Designing a minibinder for a Gordonia Xre family regulator

The target is a putative Xre family transcriptional regulator from Gordonia, or possibly one domain of it. Its binding site spans helices and loops, and mixes nonpolar side chains with threonines and positively charged arginines.

Target sequence: MPTPDPLPSDDELVRRMAHRRAFADVVRRAREARGLSQEALAERAEVSRPTIARIEGSTNTVTLDRLWALASALDTSATDLIRRTELLASSESGTG

Starting binder, 85 residues: MPRELTREELERVAERLVDVLDARGKLRGYRDSYEVSFRRIGNFSEIALRLGDRYVYVLVGPDVLPFLDDEDFYDDLAEDVEEQL

Co-folded model of the target and the binder:
């Protein structure tokens, strides 16, 4: 059995939160563009509303299954969601 | 902006999370010996669980305040933990 990873440092969590914020914004924008409430998106993605709320609040570690379900529910691909996330995260770092 | 969870709320979340993990068979005999710790990072909190030599964590923030009594919320947290085991 593999040894579990140690708890992340404060700096590691901050770095993870930056990507989560960008992803959260991408998901929220895509949801709003389709006129979906968080509850409606949750239903489409077959997850609970608290799951959507945590994702859009940047506190959820999105599994691959959830990423695929979100992409499908938003009529797009996982690759598109990730690409948009990286673009948004990149534009935030350019402020200066 | 929504308020931070109190220490009492964090303790309640941790306790209910442990109950759900126990019901799912994920505590591996540490039901009576797990340890819980909390730390704040910005406007969110980390709830860390130690199960023997295993460490897992979840993050919670103001976004979860409406769901502190929602069983689906605790299922979501448990799934987050299970991905780390």
């Amino acid at each position: 059995m593999p040894t579990p990873d140690p708890l992340p440092s404060d700096d590691e969590l901050v770095r993870r939160m930056a990507h989560r914020r960008a992803f959260a914004d991408v998901v929220r924008r895509a949801r709003e563009a389709r006129g979906l409430s968080q509850e409606a998106l949750a239903e489409r993605a077959e997850v609970s509303r608290p799951t959507i709320a945590r994702i859009e609040g940047s506190t959820n570690t999105v599994t691959l299954d959830r990423l695929w379900a979100l992409a499908s529910a938003l009529d797009t691909s996982a690759t598109d969601l990730i690409r948009r996330t990286e673009l948004l995260a990149s534009s935030e770092s350019g402020t200066g | 902006m929504p308020r931070e969870l109190t220490r009492e709320e964090l303790e309640r979340v941790a306790e209910r999370l442990v109950d759900v993990l126990d019901a799912r068979g994920k505590l591996r005999g540490y039901r009576d010996s797990y340890e819980v710790s909390f730390r704040r990072i910005g406007n969110f909190s980390e709830i860390a669980l130690r199960l023997g030599d295993r460490y897992v964590y979840v993050l919670v923030g103001p976004d979860v305040l409406p769901f502190l009594d929602d069983e689906d919320f605790y299922d979501d947290l448990a799934e987050d933990v299970e991905e780390q085991l």

The binder's strands face target L7, L13 and M17, a loop runs past target A53 and G57, and the second helix brings acidic side chains to target R54 and R66. All structures and binding effects described here are computed, not measured. Each design is compared with the baseline, the best design so far, and mutations always refer to the binder.

How does L59Q+D76E compare with the start? It is predicted to bind worse. Binder L59, in the third strand, rests against target L13 and T59, while D76, in the second helix, hydrogen-bonds to target T51 and N60 and forms salt bridges with R54 and R66. The new design cannot be placed reliably, so either the polar glutamine or the longer acid could be responsible.

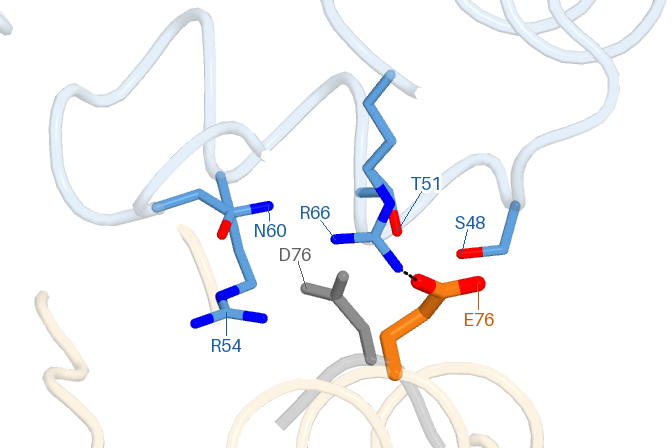
D76E beside target S48, T51, R54, N60 and R66, with the old side chain gray, the new one orange and target residues blue. In every panel, a dashed line is a polar contact in that particular model; only those that persist from model to model count as bonds in the text.

What does F67I+F73V do? The pair is expected to hurt. In the baseline, the binder's loop residue F67 covers target R49, P50 and A53, and its helix residue F73 meets target P50 and R54. Smaller, branched side chains may cover this patch less well, although their modelled positions are too uncertain to tell.

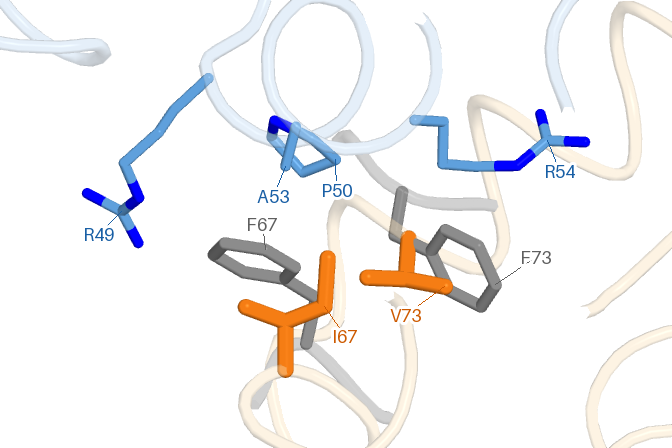
F67I+F73V with target R49, P50, A53 and R54.

How does D80E+E83R fare? This design is predicted to bind better and becomes the baseline. On the binder's second helix, E80 keeps the salt bridge to target R54 and adds a hydrogen bond to target T61, plausibly through its longer reach. Binder R83 still touches target T63 and gains a hydrogen bond to the T61 backbone. These gains apparently outweigh placing a positive charge near target R66 and losing binder D76's packing against target T51.

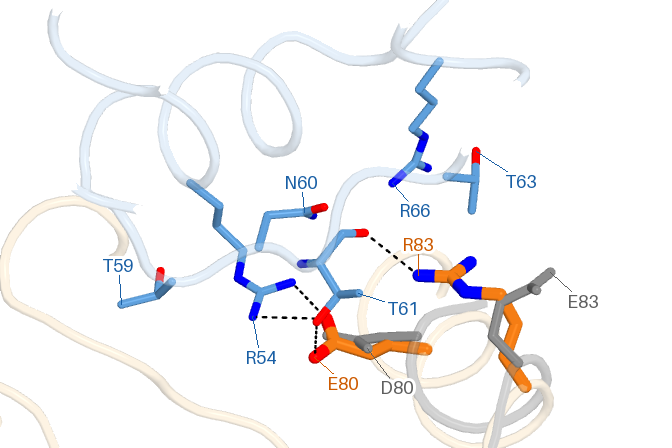
D80E+E83R with target R54, T59, N60, T61, T63 and R66.

What about G61L+F67G, both in the binder's loop? The calculation strongly disfavors it. Binder G61 only grazes target T59, and leucine there adds bulk and restricts the backbone. Glycine at 67 removes the ring that lies on target R49, P50 and A53. Either could unsettle the loop, but no dependable complex emerges to show how.

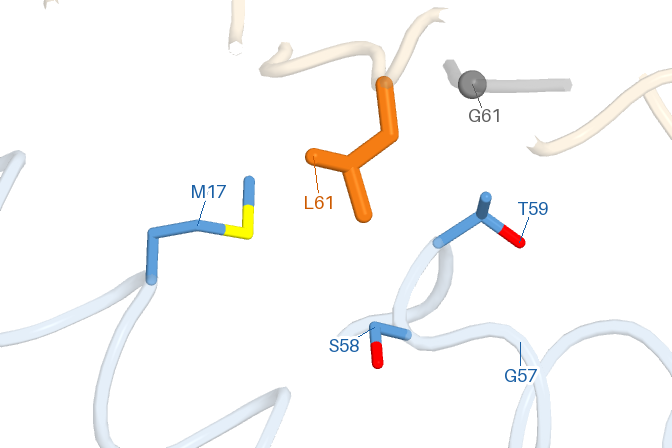
G61L near target M17, G57, S58 and T59.

Where does R39I+E80N stand? It is a far poorer predicted binder. Binder R39, in the first strand, forms a salt bridge with target D10 and a hydrogen bond to the backbone of target P8, while binder E80 pairs with target R54. The new arrangement is unresolved, but neither neutral replacement can form a salt bridge, which probably contributes.

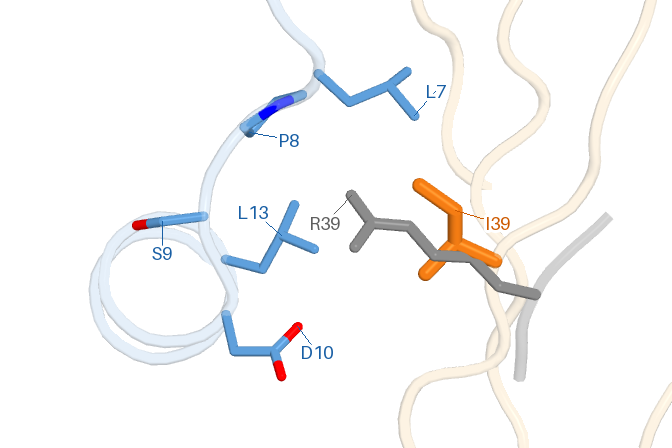
R39I near target L7, P8, S9, D10 and L13.

What happens with R39N+D63P? These mutations are predicted to diminish binding. Binder N39 hydrogen-bonds to target D10, but the salt bridge and the bond to target P8 are gone. In the loop, binder D63 sits against target A53 and G57, which proline only brushes. Both positions give up contact, so both may share the cost.

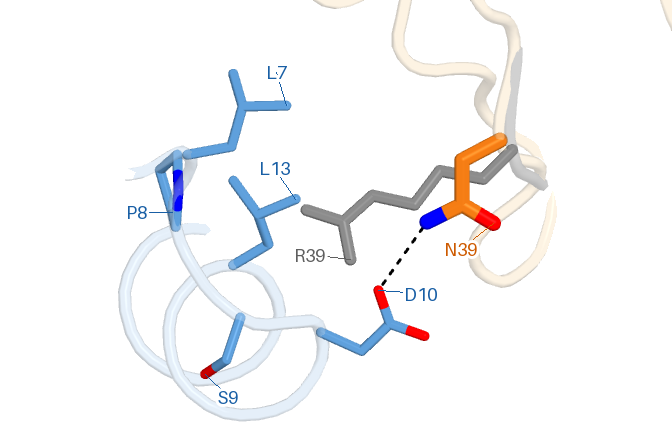
R39N alongside target L7, P8, S9, D10 and L13.

How is D76H+E79W judged? It is expected to hurt greatly, and its placement on the target is uncertain. In the baseline, binder D76 pairs with target R54 and R66, and binder E79, a helical turn away, also pairs with R66. Replacing these acids with bulky, largely uncharged rings likely spoils the charge match.

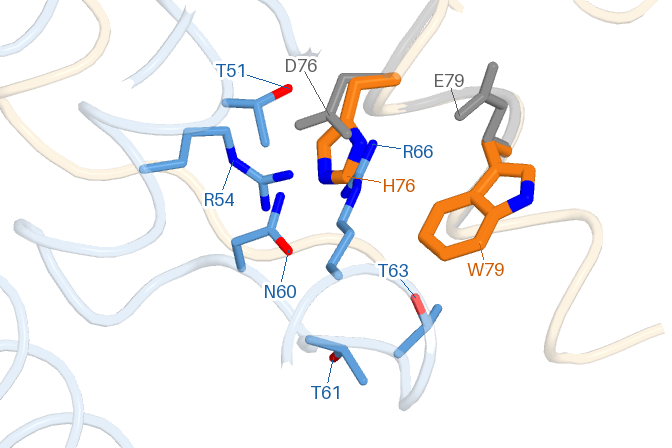
D76H+E79W laid onto the earlier design's pose, with target T51, R54, N60, T61, T63 and R66.

What comes of L59Y+D76T? This design is predicted to bind much worse. Binder L59 contacts target T59 and makes a backbone hydrogen bond to target R54, and tyrosine may be too large for that spot. Threonine at 76 lacks the charge that suits target R54 and R66. Without a trustworthy model of the complex, both explanations remain inferences.

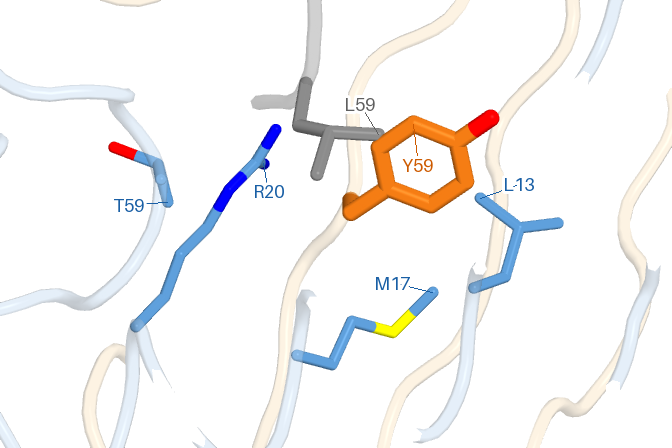
L59Y with target L13, M17, R20 and T59.

What is the effect of A48K+F67H? Predicted binding falls sharply. Binder A48, in the second strand, touches target L7, whereas lysine finds no lasting partner. Binder H67 retains target R49 and P50 but loses A53. Elsewhere, binder D70 gains contact with P50, while binder R39 and Y57 lose their hydrogen bonds to target P8 and R16. A long, charged side chain may fit poorly beside the nonpolar L7, and histidine may be too small or polar to replace phenylalanine.

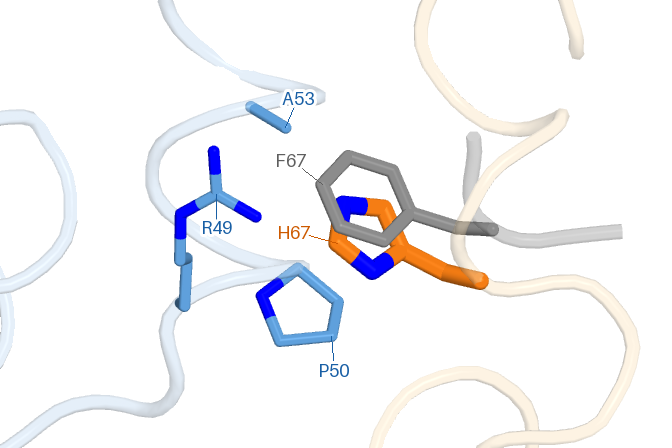
F67H beside target R49, P50 and A53.

How does L59D+D63Q turn out? It is heavily disfavored by the calculation. Binder D59 keeps the backbone bond to target R54 but leaves target T59, while binder Q63 still meets target A53 and G57. The binder shifts: its D76 gains a hydrogen bond to target S48, but its R39 and I41 part from target P8, D10 and L13. Putting a charge in place of leucine is a plausible cause.

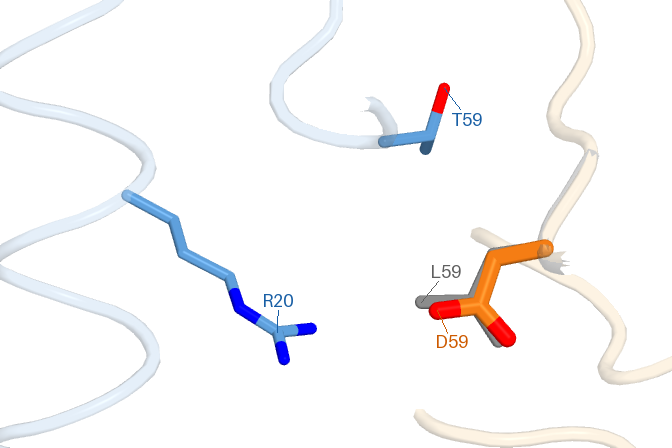
L59D with target R20 and T59, the old binder laid onto the new pose.

And F44E+E80D? The result is a poorer predicted binder. In the second strand, binder E44 still touches target M17 and T59, though an acid is probably a less suitable neighbor for methionine than phenylalanine is. Binder D80 keeps the salt bridge to target R54 but loses the hydrogen bond to T61. Binder R39, Y57 and R83 also lose hydrogen bonds to the target.

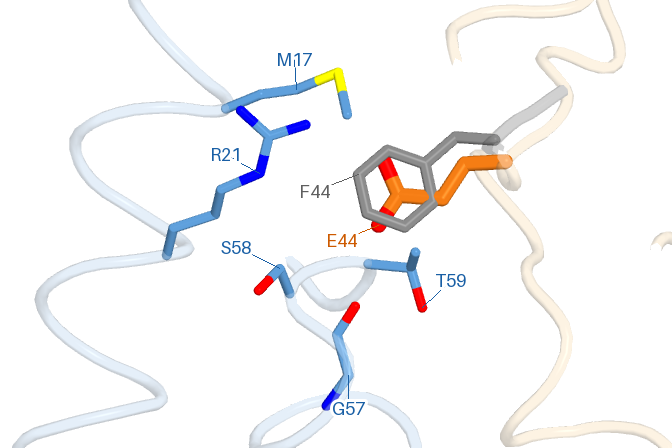
F44E among target M17, R21, G57, S58 and T59.

What does the calculation make of L59F+D72P? It disfavors the pair. Binder F59 keeps leucine's contacts and also reaches target L13. In the second helix, however, P72 only skims target S48, where aspartate sat closely, and binder R83 loses its bond to the target T61 backbone. Proline may disturb the helix, so the ring's own effect is unclear.

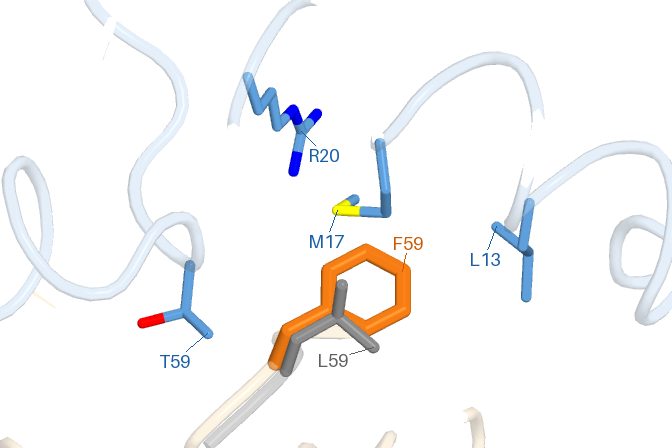
L59F near target L13, M17, R20 and T59.

Where does E4P+F73L land? It is expected to help, and both mutations enter the baseline. Binder position 4, in a loop, has no lasting target contact before or after. Binder L73 keeps target P50 and gives up R54, while binder D72 and D76 now settle against target P50 and T51, respectively. Leucine may let the helix seat more snugly, though an indirect contribution from proline cannot be excluded.

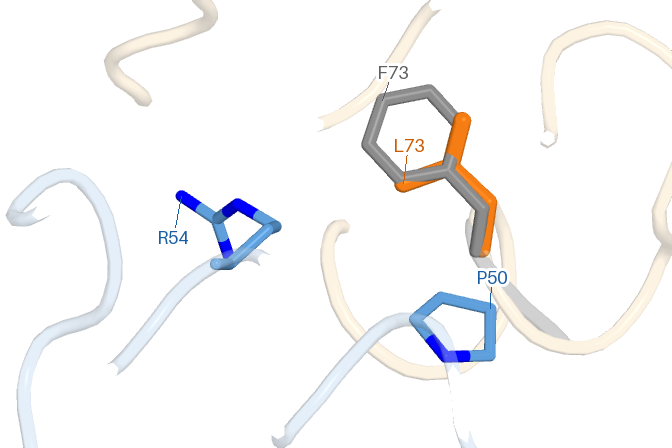
F73L beside target P50 and R54.

What follows from L59I+D63E? The pair is predicted to boost binding and is carried forward. Binder I59 preserves the backbone bond to target R54 and the contact with target T59. Binder E63 retains aspartate's contacts with target A53 and G57 and its hydrogen bond to T59, and now also lies against R54 and T59. The longer acid is the more visible explanation, but neither mutation is tested alone.

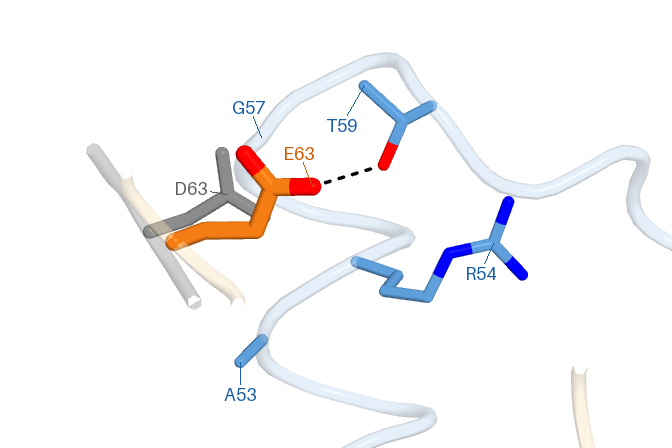
D63E with target A53, R54, G57 and T59.

How does L77Q+E80D compare? It is predicted to bind far worse. Binder L77, in the second helix, leans on target R54, while glutamine makes no persistent contact. Binder D80 pairs with target R20, abandoning R54 and T61. Binder E46 and Y57 gain contact with target L13, which seems poor compensation for the support lost around R54.

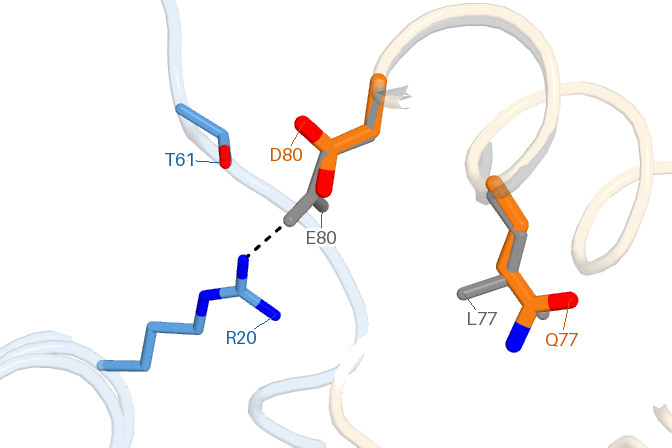
L77Q+E80D with target R20 and T61, the old binder laid onto the new pose.

What about F67E+D76W? A large loss of binding is predicted, with no reliable bound arrangement. Glutamate replaces the binder's ring over target R49, P50 and A53, and tryptophan replaces the small acid that engages target T51, R54, N60 and R66. Each patch probably receives chemistry that suits it poorly.

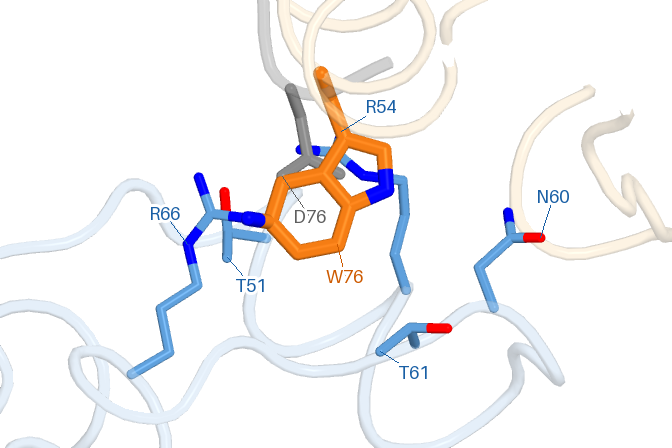
D76W near target T51, R54, N60, T61 and R66.

The best design overall is E4P+L59I+D63E+F73L+D80E+E83R. It is predicted to bind far better than the start, and its interface is modelled with confidence.

Its sequence: MPRPLTREELERVAERLVDVLDARGKLRGYRDSYEVSFRRIGNFSEIALRLGDRYVYVIVGPEVLPFLDDEDLYDDLAEEVERQL

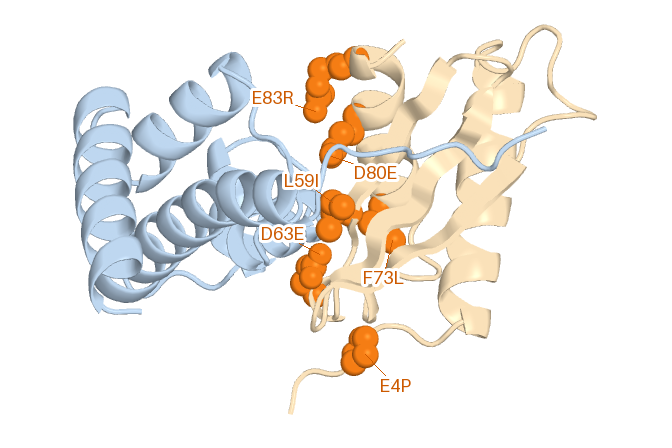
The whole final complex, with the target pale blue, the binder pale orange and side chains that differ from the start as orange spheres.

Because mutations come in pairs, preferences at single positions are inferred. The predictions favor an acidic helix face against target R54 and R66: aspartate at binder 76, glutamate at 79, and glutamate at 80, where it also reaches target T61. Leucines at binder 73 and 77 supply nonpolar contact with target P50 and R54, and arginine at 83 reaches the target backbone. In the binder's loop, the favored choices are glutamate at 63 and phenylalanine at 67. On its strands, they are arginine at 39 to pair with target D10, nonpolar side chains at 41 and 44 for target L13 and M17, tyrosine at 57 for target L7 and R16, and an aliphatic residue such as isoleucine at 59.

The predictions disfavor designs that strip the helix of its acids, replace binder R39, F67 or D76, shorten E80, put proline at 63 or 72, or bring polar or charged side chains to binder positions 44, 48, 59 or 77.